# A nanobody against a Staphylococcus peptidase

## The starting interface

The starting design is a 117-residue nanobody that rests all three CDR loops on a Staphylococcus peptidase, possibly on one domain of the enzyme. All structures and binding outcomes here are computed, not measured.

Target: MSRLTKLNQSLKEKHLEAVVILSDYNRRYLSGFTGTSGALIITESKQLLITDFRYIEQATSQAPDFTIIKQQGALIDEVKQQLEQLNVQNVGFEGDLVSYDTYLQLSKSYISLISISGLVEQIREVKDESEIAIIQKSC

Starting design: EVQLVESGGGLVQPGGSLRLSCVGSGRMDLVSVMGWYRQAPGQEPEFLARINRNGYASYADSVKGRFTISRDLAKSTVYLQMDYLKPEDTAVYYCNAQGVFRSDEAWGQGTQVTVSS

Co-folded model of the target and the binder:
């Protein structure tokens, strides 16, 4: 089972329509994008990677499963605009990794923010089932 | 620590109304959202409604238009107004609180709602 598939199963269980990933490590782990700035928005049907002009070409190459969105202003403002366009209300975030100030910026709307602290880390601790299945299938 | 106590359940006829209350105590300043769930015997728990710190609410499709969540910040209380009740609404109703910084949840003990003639 892929990392994104496991994440989406967990979002469904928590009654979340989307998750926002802001931490560098989890952004790289889920997308493959190694740039120093950006955010992921992951829903059941869409995978968005928001970053600035410096990283558009890199993100397009590194994160083929993601739709790359160029920031038109501050990162958090673009995250909120994209969540509005997705028409989602119940959104997970990394409560143990995101500063309280960032939480407050995200929480200035109709969006209900629910902490998913530790969830991506738990996915990382379990061997990637799709990796194992691919290896077995190739043998 | 957060403690939640539900009240307001009972027996009601189909088409009737009930208003549930959930009083919170403890570290309510660390609560991000509050909500309501229900569970009928032999069923998985069902999400019903959620309200954030700014008073914005969201609802499960199954209850949209019939149920209304609201809150009184001064009393640390969340309400669920249930209108046009149906026999399939019969369940134990649970209040829930989600923390800001952790995936911590607090649950009430539940209040029984029975919709029957």
């Amino acid at each position: 089972m892929s990392r994104l598939t496991k994440l989406n199963q967990s979002l469904k269980e928590k009654h979340l329509e989307a998750v926002v990933i802001l931490s560098d490590y989890n952004r790289r782990y889920l997308s493959g994008f190694t740039g120093t700035s950006g955010a992921l928005i992951i829903t059941e049907s869409k995978q968005l990677l928001i970053t600035d002009f410096r990283y558009i070409e890199q993100a397009t190459s590194q994160a083929p499963d993601f739709t790359i969105i160029k920031q038109q202003g501050a990162l958090i403002d673009e995250v909120k605009q994209q969540l509005e366009q997705l028409n989602v209300q119940n959104v997970g975030f990394e409560g143990d990794l995101v500063s309280y100030d960032t939480y407050l910026q995200l929480s200035k709307s109709y969006i209900s923010l629910i902490s998913i602290s530790g969830l991506v880390e738990q996915i990382r601790e379990v061997k990637d089932e799709s990796e194992i299945a691919i290896i077995q299938k190739s043998c | 620590e957060v403690q939640l106590v539900e009240s307001g359940g009972g027996l009601v006829q189909p088409g009737g109304s009930l208003r549930l209350s959930c009083v919170g105590s403890g570290r309510m300043d660390l609560v991000s959202v509050m909500g309501w769930y229900r569970q009928a015997p032999g069923q998985e728990p069902e999400f019903l409604a959620r309200i954030n710190r700014n008073g914005y609410a969201s609802y499960a499709d199954s209850v949209k238009g019939r149920f209304t969540i609201s809150r009184d910040l001064a009393k640390s209380t969340v309400y669920l107004q249930m209108d046009y009740l149906k026999p399939e609404d019969t369940a134990v109703y649970y209040c829930n609180a989600q923390g800001v910084f952790r995936s911590d949840e607090a649950w009430g003990q539940g209040t029984q709602v029975t919709v029957s003639s």

Numbering is sequential along each chain, not by an antibody scheme. In CDR1, Ser32 and Val33 meet the target's Ser112–Ile114 strand. CDR2 hydrogen-bonds to the target's Asn90 and to loop backbone, while framework Phe47 rests against target His15. In CDR3, Val100 and Phe101 lie against a target helix bearing Tyr100 and Tyr103. Each variant is built from the working design, the best so far, and compared with it.

## The target's loop, strand and helix

The predicted effect of Asn52→Ser with Arg53→Phe is reduced target engagement. Asn52 hydrogen-bonds to the backbone of target Ser109 and Ile111, whereas Arg53 only grazes the helix. The variant has no reliable pose; serine may be too short to keep those bonds.

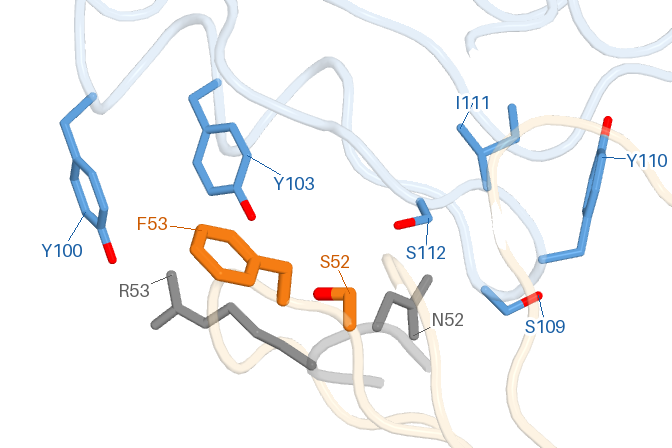
Asn52→Ser and Arg53→Phe near target Tyr103 and Ser109–Ser112, with old side chains gray, new ones orange and target residues blue. Dashes in these pictures mark polar contacts in a single prediction; the text follows the consensus of the predictions, so the two can differ.

Ser32→Tyr, Tyr56→Gln and Val100→Leu presumably make an inferior binder. Ser32 bonds to the target's Tyr103 and Leu113 backbone, where a ring may not fit, and Tyr56 covers target Ser109 and Tyr110. No convincing complex emerges to separate the three effects.

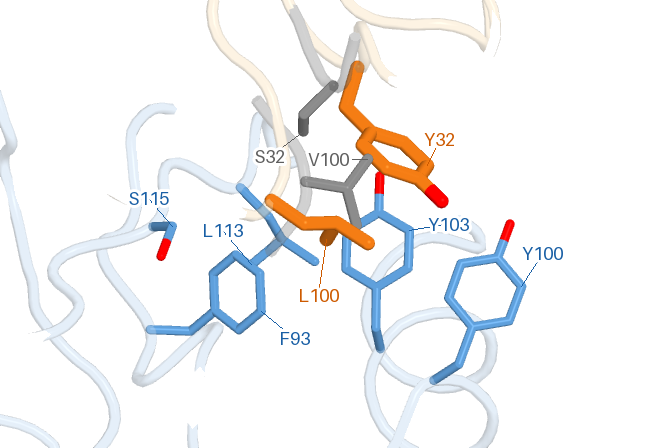
Val100→Leu and Ser32→Tyr, overlaid on the earlier pose, near target Tyr100, Tyr103 and Leu113.

The variant with Arg53→Lys and Val100→Trp is a weaker predicted binder. Val100 sits against both target tyrosines. The pose becomes uncertain, and the bulky indole is a likelier cause than the conservative change at peripheral position 53.

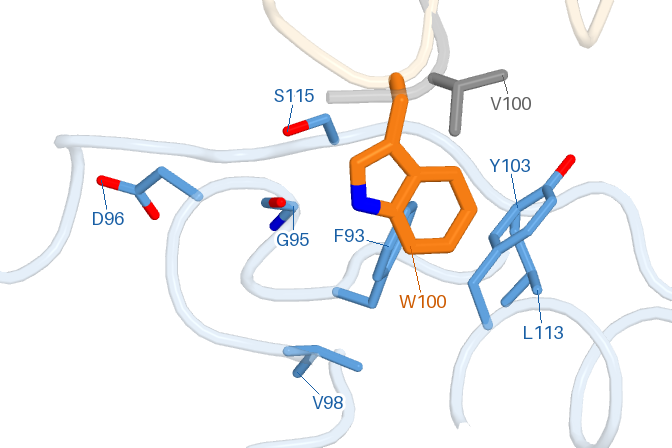
Val100→Trp, overlaid on the earlier pose, near target Phe93, Val98 and Tyr103.

Introduced together, Val33→Tyr and Arg102→Tyr impair modelled binding. Val33 fits against target Ser112 and Ile114, while Arg102 merely brushes target Ser115 and Ser117. Tyrosine may crowd the strand at position 33, though no dependable pose confirms this.

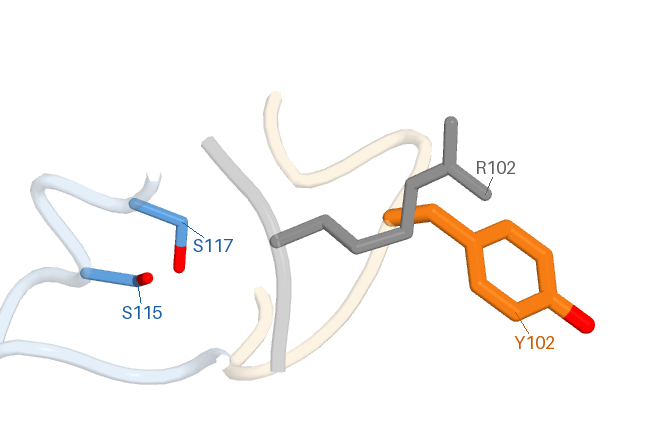
Arg102→Tyr, overlaid on the earlier pose, beside target Ser115 and Ser117.

Once Asn54→Tyr, Tyr56→Trp and Ala57→Leu are in the sequence, expected affinity is lower. Of the original residues, only Tyr56 makes substantial contact. Three enlargements may overfill the space along the target's Ser109 loop, and the nanobody finds no clear placement.

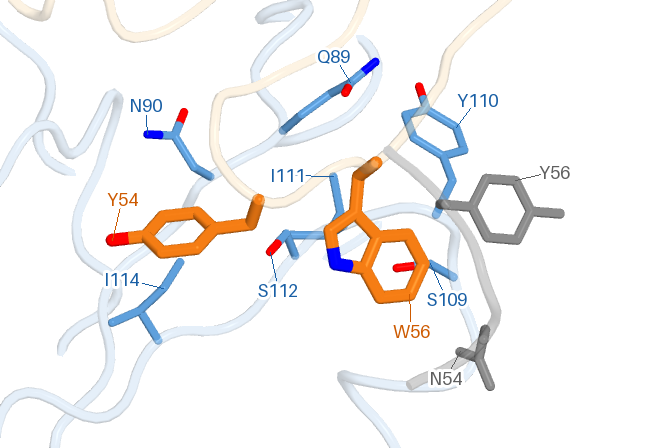
Tyr56→Trp and Asn54→Tyr near target Gln89, Ser109 and Tyr110.

## Around target Asn90 and Ile114

Introduce Arg50→Met with Ser103→Gly and predicted binding declines. Arg50 bonds to the target's Asn90 and the backbone of its Lys14 and His15; binder Ser103 has no steady contact. Methionine cannot donate those bonds, which may explain why the pose is unresolved.

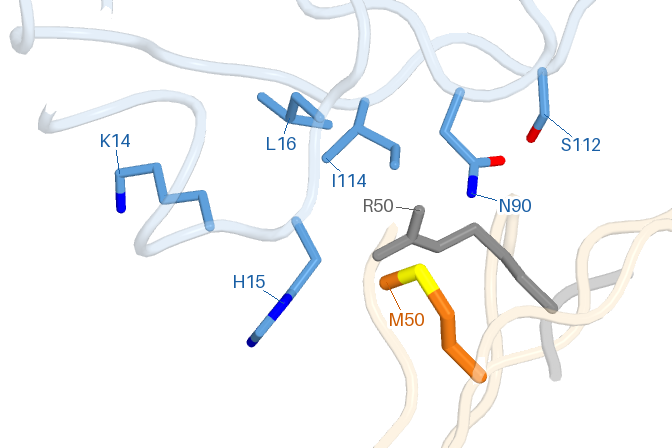
Arg50→Met near target Lys14, His15, Asn90 and Ile114.

The computed effect of Arg50→Asn with Gln98→Asn is improved engagement, and this becomes the working design. Asn50 keeps only arginine's bond to target Asn90. Asn98 now lies against target Ile114, which glutamine hardly reached, and the binder's Ala57 backbone gains a bond to target Gln89. Shorter polar side chains may let the surfaces settle closer.

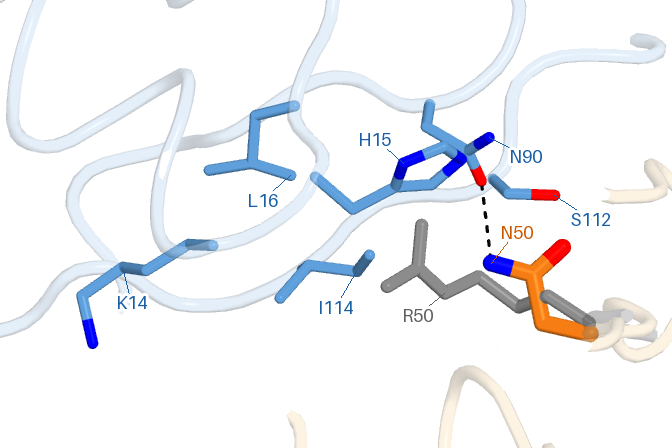
Arg50→Asn near target Lys14, His15, Asn90 and Ile114.

Tyr56→Gln with Asn98→Leu presumably makes the binder far inferior. The mutations replace residues resting on target Tyr110 and Ile114, and no credible pose remains. Both variants carrying Gln56 fare worse, suggesting that the ring matters.

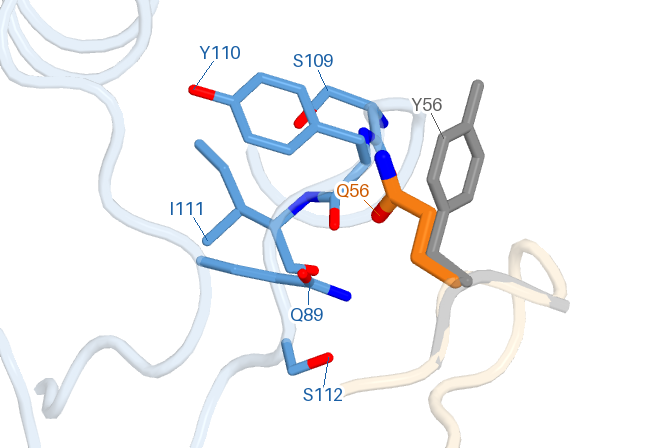
Tyr56→Gln, overlaid on the earlier pose, near target Ser109 and Tyr110.

## CDR3 on the helix, CDR2 on the loops

The Gly99→Ser, Val100→Phe and Arg102→Lys variant is a stronger predicted binder and is carried forward. Phe100 retains both target tyrosines and also reaches the target's Phe93, Val98 and Ser99. Lys102 settles against target Ser117, the binder's Ser99 stays marginal, and Phe101 loses target Tyr100. Broader hydrophobic burial may contribute.

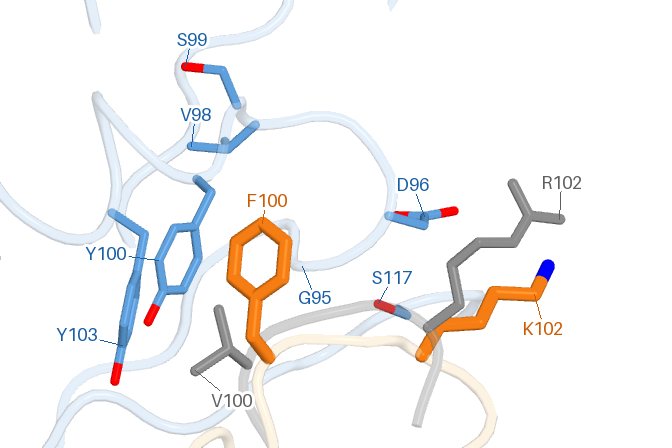
Val100→Phe and Arg102→Lys near target Val98, Tyr100, Tyr103 and Ser117.

Together, Asn50→Arg and Ser58→Asn severely impair predicted binding. Both original residues hydrogen-bond to target Asn90, and the variant cannot be placed reliably. Arginine served in the starting design, so the trouble may be its changed surroundings or Asn58.

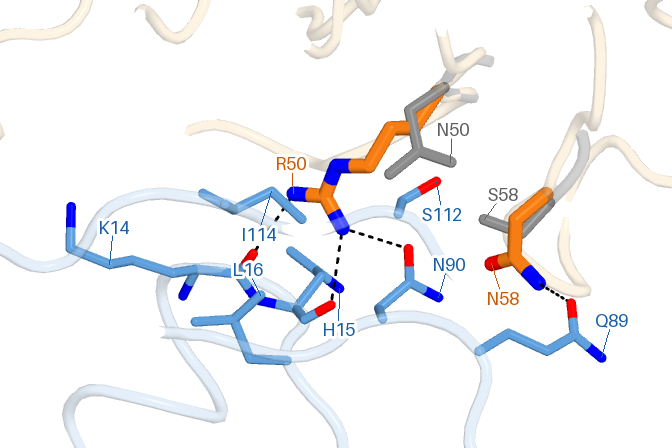
Asn50→Arg and Ser58→Asn near target His15, Gln89 and Asn90.

With Ala57→Gly and Phe100→Ile, expected affinity is higher, giving a new working design. Gly57 keeps the backbone bond to target Gln89. Ile100 touches only target Tyr103, but Phe101 regains target Tyr100 and bonds backbone to backbone with target Asp96. Asn52 adds a bond to the target's Tyr110 backbone, while Asn54, Asn98 and Lys102 each lose a contact. A smaller residue may help by accommodating its neighbors.

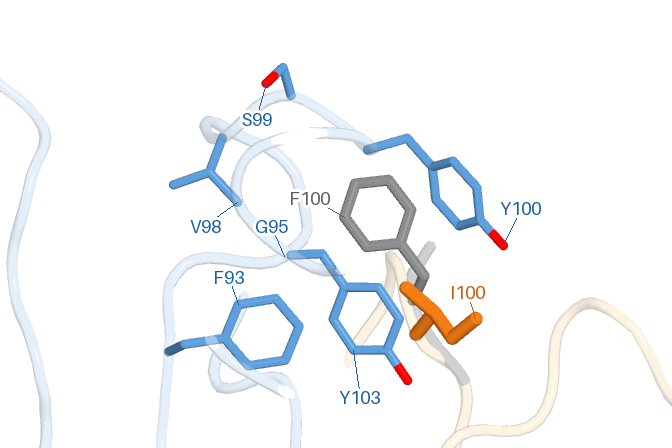
Phe100→Ile near target Phe93, Val98, Tyr100 and Tyr103.

Introduce Asn50→Met, Asn54→Glu and Lys102→Leu and modelled binding falls steeply, with no trustworthy pose. Lys102 is marginal, but Asn50 bonds to target Asn90, and Asn54 by now bonds to the backbone of target Ser107 and Ser109. Neither replacement normally donates side-chain hydrogen bonds, a plausible reason for the decline.

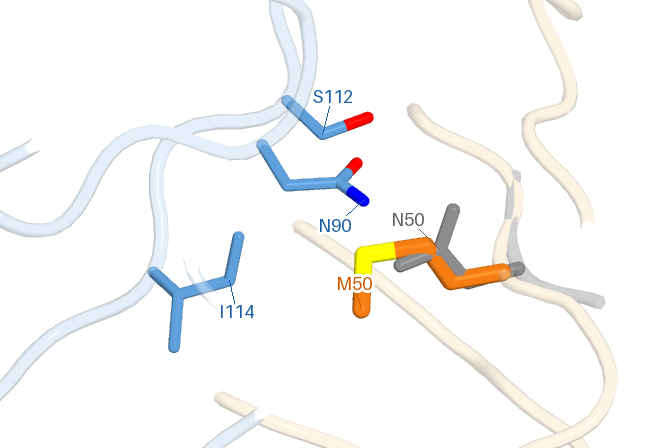
Asn50→Met near target Asn90, Ser112 and Ile114.

The predicted effect of the binder mutation Ser99→Tyr is improved engagement, and it is kept. Both side chains only skim target Ser115, and Phe101 loses backbone bonds to target Asp96, Ser115 and Ser117. The contacts do not explain this gain.

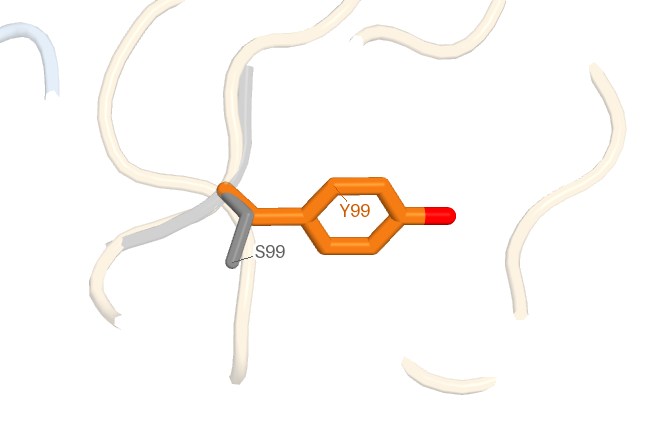
Ser99→Tyr on the binder, with no target residue close enough to draw.

Ser58→Asp with Phe101→Gly presumably yields a much poorer binder. Asp58 preserves serine's contacts with target Gln89 and Asn90. Gly101 makes backbone bonds to target Asp96 and Ser117 but has no ring to cover target Tyr100. Ile100 takes up that contact, apparently without compensating, and Tyr56 loses target Ser109.

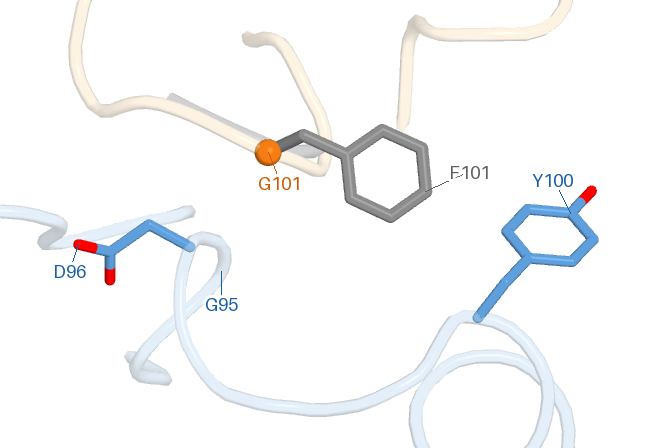
Phe101→Gly near target Gly95, Asp96 and Tyr100.

The Tyr56→Trp, Asn98→Trp and Ile100→His variant is a far weaker predicted binder. Trp56 keeps target Tyr110 but loses target Ser109, and Trp98 still meets target Ile114. The more polar His100 touches both target tyrosines, while Phe101 loses its hold on target Tyr100. New bonds from binder Lys102 and Ser103 to target Ser115 seem not to offset this.

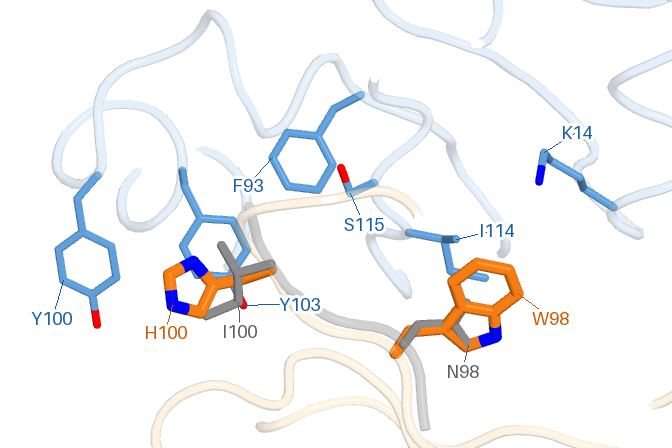
Ile100→His and Asn98→Trp near target Tyr100, Tyr103 and Ile114.

When introduced together, Gly57→Tyr and Ile100→Met sharply impair computed binding. Tyr57 keeps the backbone bond to target Gln89, and Met100 adds one to target Tyr103, but the pose shifts. Despite gains elsewhere, Ser32 stops resting against target Tyr103, and Asn52 and Asn54 lose bonds to the target's Tyr110 and Ser107 backbone. The longer side chains may displace the nanobody.

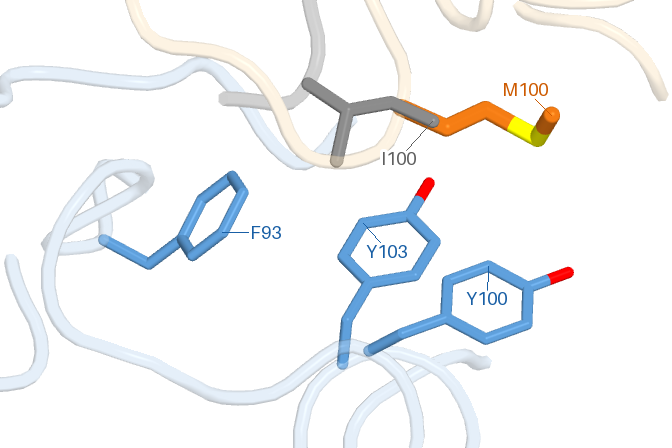
Ile100→Met near target Phe93, Tyr100 and Tyr103.

## Around target Tyr103

Once Ser32→Thr and Arg53→Lys are in place, predicted affinity is higher, and both are kept. Thr32 retains serine's contacts with the target's Tyr103 and Leu113 backbone, and adds a hydrogen bond to that tyrosine. Its methyl group may help orient the hydroxyl. Lys53, like arginine, scarcely reaches the target.

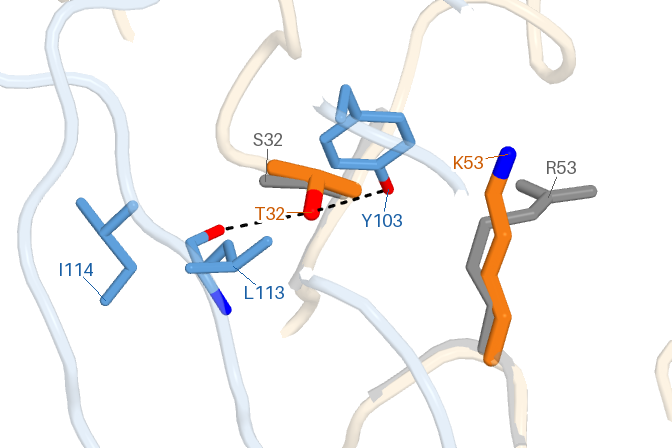
Ser32→Thr and Arg53→Lys near target Tyr103, Leu113 and Ile114.

## What the target wants from a binder

This last variant is the best overall, with a confidently modelled interface and far better predicted binding than the start. It carries Ser32→Thr, Arg50→Asn, Arg53→Lys, Ala57→Gly, Gln98→Asn, Gly99→Tyr, Val100→Ile and Arg102→Lys.

Final design: EVQLVESGGGLVQPGGSLRLSCVGSGRMDLVTVMGWYRQAPGQEPEFLANINKNGYGSYADSVKGRFTISRDLAKSTVYLQMDYLKPEDTAVYYCNANYIFKSDEAWGQGTQVTVSS

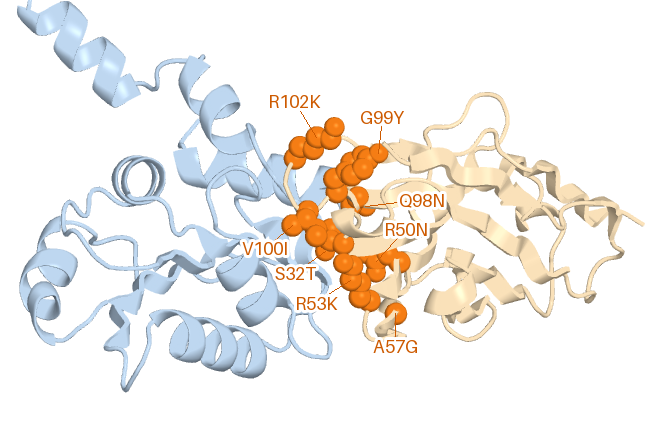
The whole final complex, with the target pale blue, the binder pale orange and side chains that differ from the start as orange spheres.

Along the target's loops and Asn90, the predictions favor short hydrogen-bonding side chains on the binder: Asn50, Asn52, Asn54 and Ser58. Tyr56 covers the target's Ser109–Tyr110 surface, Gly57 offers its backbone to target Gln89, and Phe47 rests on target His15.

On the target's strand they favor compact residues, with Thr32 bridging target Leu113 and Tyr103, and Val33 and Asn98 against target Ile114. On the helix they favor branched, hydrophobic Ile100 against target Tyr103 and aromatic Phe101 against target Tyr100. Binder Tyr99 also helps, with little direct contact.

The predictions disfavor variants with methionine at binder position 50, bulky residues at 32, 33, 57 or 98, a replacement for Tyr56, or no ring at 101. These are tendencies, since only the tyrosine at 99 is tested alone. Above all, avoid adding bulk or local contacts at the expense of the hydrogen bonds and ring contacts that neighboring residues already make.